The target is 7,8-dihydroneopterin aldolase from Chloroflexota.

Target sequence: MKNRDQIMLKGMMFYGYHGVNPEERLVGQKFVVDVTVECSLVKPSLSDMVSDTVSYSDLFKTVKSIVEGPPHNLLESVAKNISEAILLNYDIESISVTIKKPDVPINGANLDYAGVTLTRNKGK

Starting minibinder sequence: DDDDDEGSSDPERRRRRRRRRRRRRRIARILGDALEFLEEAGKAGDKKRLKALYILIKRYQNAGSIPDKSAKKIQKQVEEALAQ

Folding the sequences together gives this model.
């Protein structure tokens, strides 16, 4: 049966330079990142030990280093790098990464943000 | 009494007010960030970054993301900075 326990980091804000347009690369903008990992929380719930869980402080540091690292053209690439780094370093079943551009100009649209959600499972 | 409760208790009117507040906050954020960037790029004499800001503000204006008057004001300030 599939485990549905989750660890979540929602609304992480960064200033970055990702985008295909030269003005995006030069001016920059705010990015908002959500990360949800699926893994069993049974062991840490019984042991009450940080070493038995996936530290959300460590997850945040990984996200920060990538979002504030070298710029990419596509949010899909940023999300892919985050998902791969986390899947590589932690024993988790799946990860969902959402990256949002709250200030993106979309012609005729009155919306709060545009973005992507990328989901990856352990072992593909 | 009806005026006091009708606007605030109607779910559809509450959703419209929340959307308007979010739009106003987004506009204020965009304009504030643009003015900070303009000041920094202008102090540095960074014409490349000033031109990029001009293009970005035009995209916001064309998208309807900010008022035309606000876009024109910032674009004029960018033009003045580029002339320095």

Every structure and binding outcome here is a prediction, computed from a modelled interface rather than measured.

## Round 1: R26→E

R26→E, in the binder's first helix, would impair recognition of the target. True?

Prediction: True, and severely. Arginine hydrogen-bonds to the backbone of target P102 and V104, whereas the glutamate variant cannot be placed reliably. Glutamate cannot donate those bonds, and the target's nearby D103 and D112 probably repel it. The starting design remains the parent sequence, which is replaced only when a substitution improves on it.

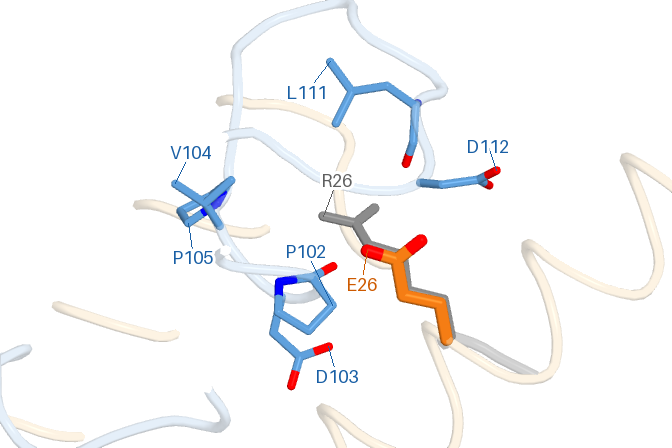
R26→E overlaid on the parent pose, with the old side chain gray, the new one orange, and target P102, D103, V104, P105, L111 and D112 blue. Throughout, dashed lines are the polar contacts of just the one model drawn; the text goes by what most predictions agree on, which may be fewer bonds.

## Round 2: I55→V

What does I55→V, in the binder's second helix, do to binding?

Prediction: It leaves binding about the same. Both side chains rest against target E23, so isoleucine's extra carbon seems to add little. The parent sequence keeps I55.

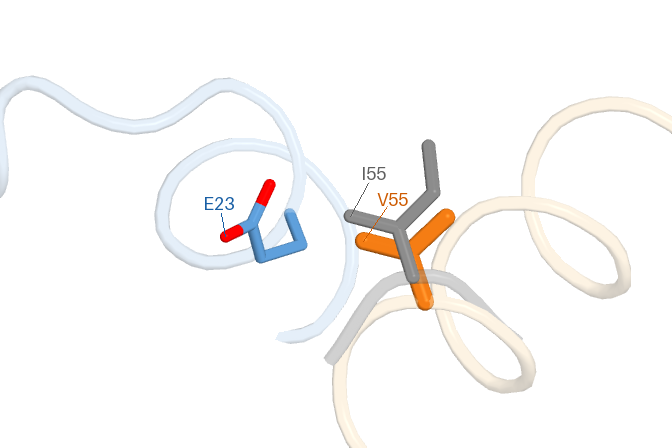
I55→V beside target E23.

## Round 3: R29→Q

Is R29→Q, in the first helix, a neutral change as far as binding goes?

Prediction: No, it is detrimental. Arginine forms a salt bridge with target D103, and with glutamine the binder's placement becomes uncertain. Losing the positive charge is the likely cause. R29 stays.

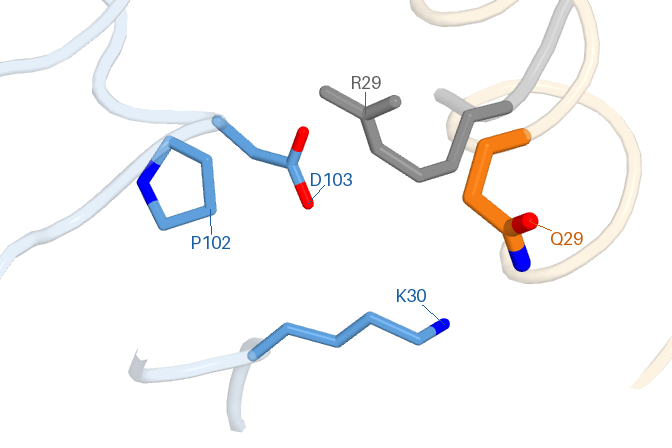
R29→Q with target K30, P102 and D103.

## Round 4: R29→W

Putting a large aromatic at the same position, R29→W, would impair recognition. True?

Prediction: True, recognition would suffer. Tryptophan lies against target M13, K30 and P102, and binder R26 gains packing with P102. However, the salt bridge disappears, as does a hydrogen bond from binder Y60 to the backbone of target D103. Added packing apparently cannot make up for these polar contacts, and R29 is retained.

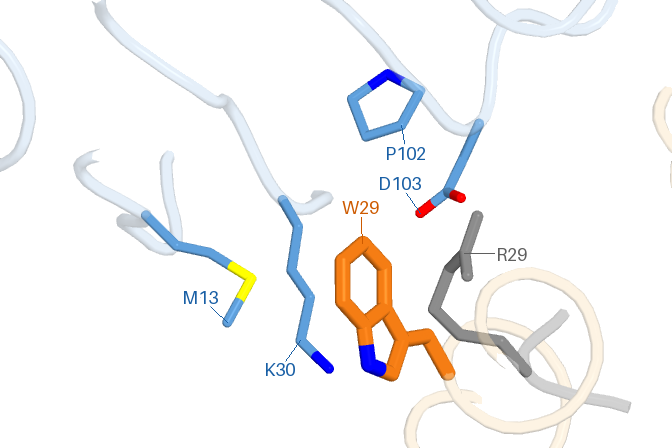
R29→W among target M13, K30, P102 and D103.

## Round 5: A52→V

How does A52→V, in the second helix, affect binding?

Prediction: It greatly impairs binding. Alanine's methyl group sits against target E23 and L26, and the valine variant finds no dependable binding position. There is probably too little room for a branched side chain. The parent sequence keeps A52.

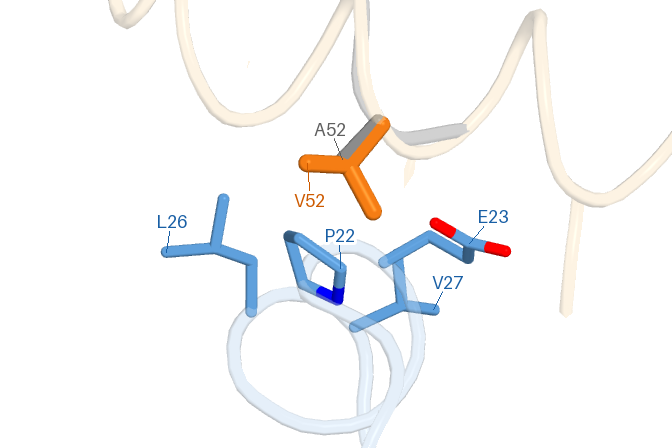
A52→V overlaid on the parent pose, near target P22, E23, L26 and V27.

## Round 6: L56→M

Is L56→M, one turn further along the second helix, neutral for binding?

Prediction: No, it is beneficial. Methionine keeps leucine's contacts with E23 and V27 on a target helix and also reaches P105 in a target loop. Its longer, flexible side chain plausibly bridges the two surfaces. Elsewhere, binder R26 gains a hydrogen bond to target N110, binder N62 and target G108 form one between their backbones, and binder Y60 loses its bond to target D103. M56 enters the parent sequence.

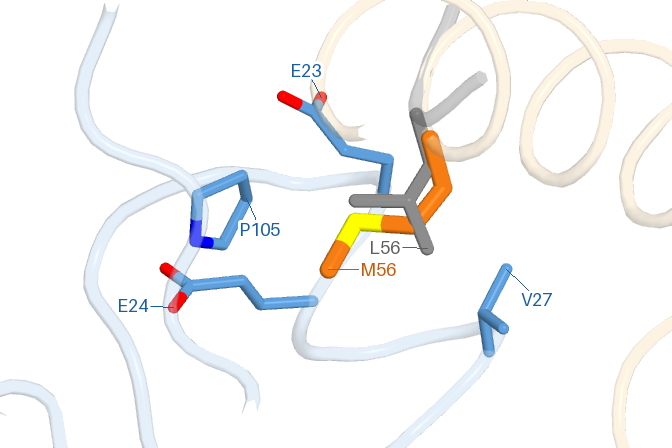
L56→M with target E23, E24, V27 and P105.

## Round 7: D33→H

D33→H, in the first helix, would impair recognition of the target. True?

Prediction: Not true; recognition would improve. Aspartate only grazes target Y15 and K30, while histidine packs against Y15 and hydrogen-bonds to the backbone of target V27. Removing a negative charge, which lies near target D103 in the starting design, may also help.

Other contacts shift too. Binder R26 trades its bond to target N110 for bonds to the P102 and D112 backbones, binder R29 comes near the like-charged target K30, and binder N62 loses its backbone bond. H33 is carried forward with M56.

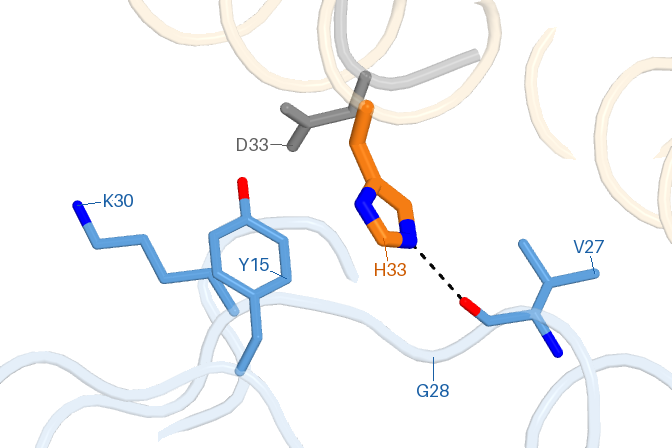
D33→H with target Y15, V27, G28 and K30.

## Round 8: H33→F

What does exchanging one ring for another, H33→F, do to binding?

Prediction: It impairs binding. Phenylalanine contacts target Y15 and V27 but cannot make histidine's backbone hydrogen bond. Its larger, rigid, nonpolar ring may fit poorly beside the target backbone, though the contacts do not settle the cause. H33 stays.

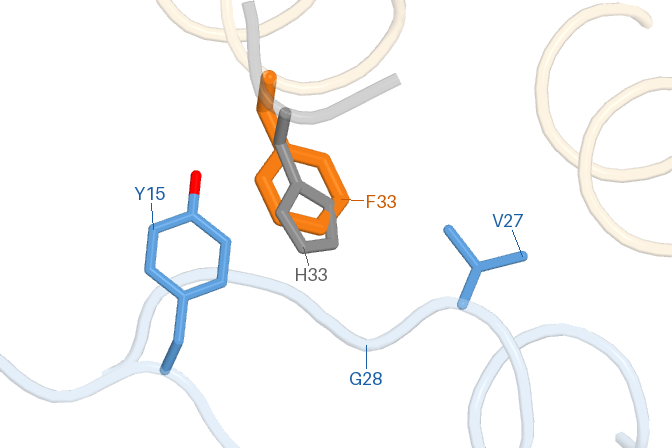
H33→F beside target Y15, V27 and G28.

## Round 9: A63→H

Is A63→H, in the second helix, a neutral substitution?

Prediction: No, it is highly detrimental. Histidine preserves alanine's packing with target P105 and I106 and adds a hydrogen bond to the P105 backbone. Binder R26 and Y60 even gain contacts with target D103. Yet binder M56 loses touch with P105, suggesting that the bulkier residue disturbs how this loop sits against the binder. New contacts need not mean a better fit, and A63 is retained.

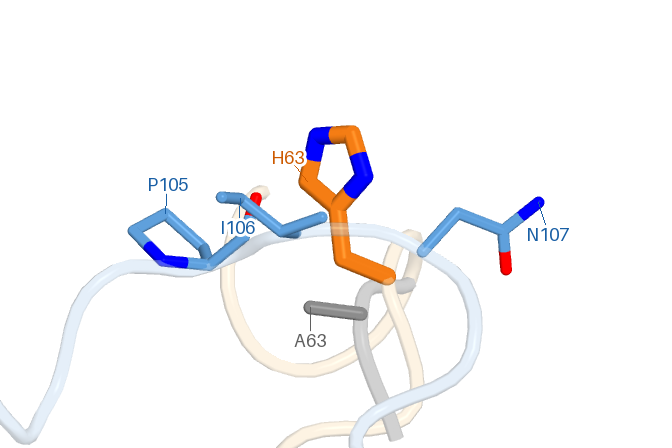
A63→H with target P105, I106 and N107.

## Round 10: Y60→F

Removing a hydroxyl from the second helix with Y60→F would impair recognition. True?

Prediction: True, by a wide margin. Both rings lie against target D103 and P105, but binder M56 again loses its P105 contact. Y60 has no hydrogen bond to the target in the current parent sequence, so a broken bond is not an evident explanation. The hydroxyl may help position the surrounding packing. Y60 stays.

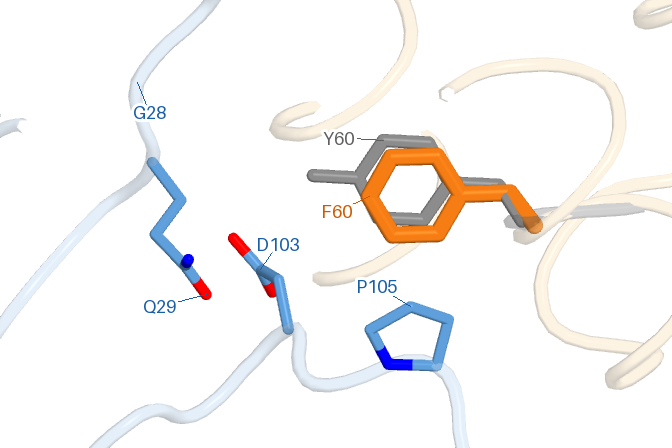
Y60→F with target G28, Q29, D103 and P105.

## Round 11: R29→I

What happens to binding with R29→I, back in the first helix?

Prediction: Binding becomes much weaker. Isoleucine still touches target K30 and removes the like-charge pairing there, but gives up the salt bridge to target D103. Binder R26 gains a salt bridge with target D112 while losing its bond to the P102 backbone. Glutamine, tryptophan and isoleucine all lack a positive charge, which points to that charge as R29's main contribution. The parent sequence is unchanged.

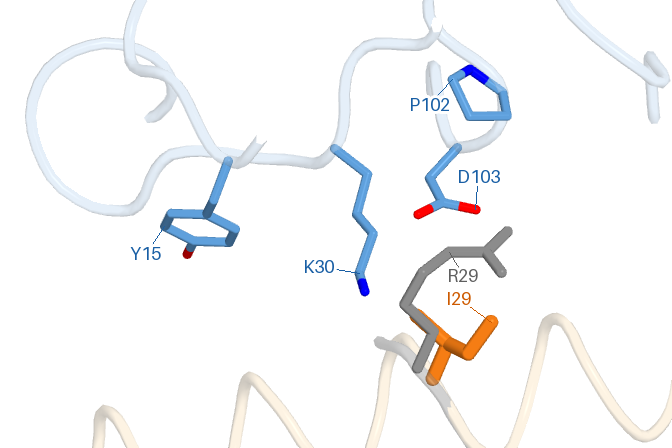
R29→I among target Y15, K30, P102 and D103.

## Round 12: R26→G

Is R26→G, which removes a first-helix side chain entirely, neutral for binding?

Prediction: Yes, roughly neutral. Arginine bonds to the backbones of target P102, L111 and D112 and forms a salt bridge with D103, whereas glycine merely brushes D103. Those bonds thus appear dispensable. The setback with glutamate in round 1 more likely reflects its negative charge, although the parent sequence has changed since then. R26 is kept.

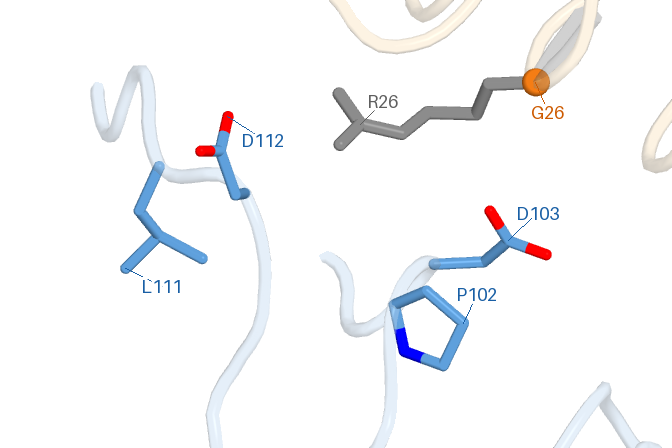
R26→G with target P102, D103, L111 and D112.

## Round 13: R59→P

R59→P, in the second helix, would impair recognition of the target. True?

Prediction: True, recognition would fall sharply. Arginine lies along target E23 and P105 and forms a salt bridge with E23, while the proline variant has no reliable docking position. Proline both removes the charge and tends to break helices, and this round cannot separate those effects. R59 stays.

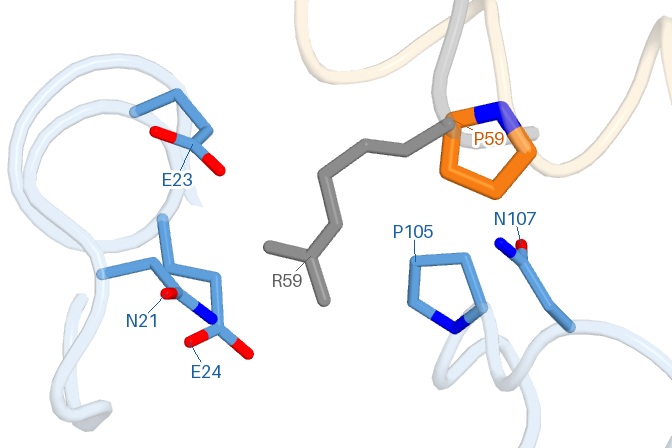
R59→P overlaid on the parent pose, near target N21, E23, E24, P105 and N107.

## Round 14: H33→M

What does H33→M, in the first helix, do to binding?

Prediction: It leaves binding essentially unchanged. Methionine maintains the packing with target Y15 without histidine's hydrogen bond to target V27. That bond therefore seems optional, and phenylalanine's drawback in round 8 may be its shape. The parent sequence keeps H33.

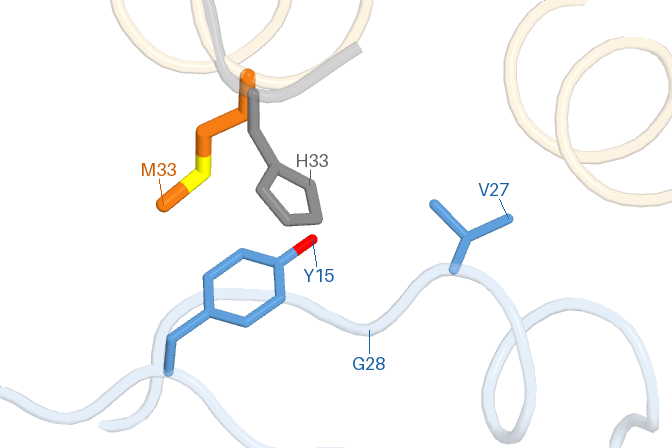
H33→M beside target Y15, V27 and G28.

## Round 15: R49→E

Is the charge reversal R49→E, in the second helix, a neutral change?

Prediction: Yes, about neutral. Arginine hydrogen-bonds to the backbone of target L26, while glutamate makes no lasting contact with the target. The bond appears to contribute little in this parent sequence, which retains R49.

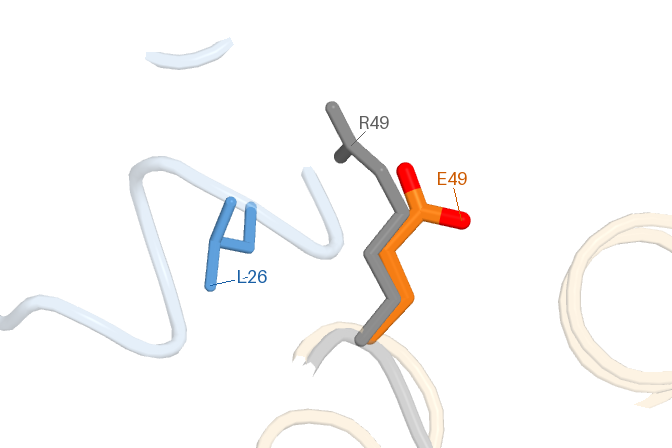
R49→E near target L26.

## Round 16: F37→V

Shrinking a first-helix side chain with F37→V would impair recognition. True?

Prediction: Not true; recognition would improve. Phenylalanine presses against target L26 and V27, whereas valine only skims V27. Meanwhile, binder H33 gains a hydrogen bond to the backbone of target G28, and binder R49 gains one to target Y17 along with packing against L26. Removing the ring may let these neighbours settle closer. V37 is carried forward.

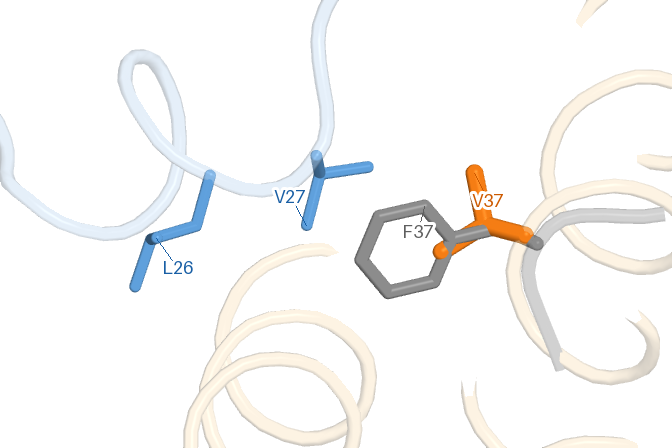
F37→V beside target L26 and V27.

## What this target wants

The best design carries D33→H + F37→V + L56→M. It is predicted to bind far better than the starting design, and its interface is modelled with confidence.

Final sequence: DDDDDEGSSDPERRRRRRRRRRRRRRIARILGHALEVLEEAGKAGDKKRLKALYIMIKRYQNAGSIPDKSAKKIQKQVEEALAQ

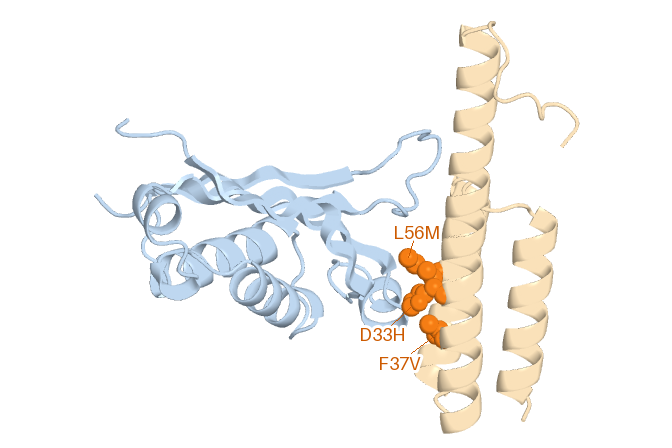
The final complex, with the target pale blue, the binder pale orange and the side chains that differ from the start as orange spheres.

The predictions favor positive charges facing the target's acids, with binder R29 paired to target D103 and, on less direct evidence, binder R59 to target E23. They also favor close packing around target P105, supplied by tyrosine at binder position 60 and a methionine at 56 that spans across to target E23 and V27. Binder position 33 does best with histidine or methionine against target Y15. Smaller side chains are preferred at 52 and 63 (alanine) and at 37 (valine).

The modelled results argue against glutamate at binder position 26, uncharged residues at 29, aspartate or phenylalanine at 33, extra bulk at 37, 52 or 63, proline at 59 and loss of the hydroxyl at 60. Glycine at 26, glutamate at 49 and valine at 55 are each tolerated where tried, though R49 makes additional contacts in the final design and may matter more there.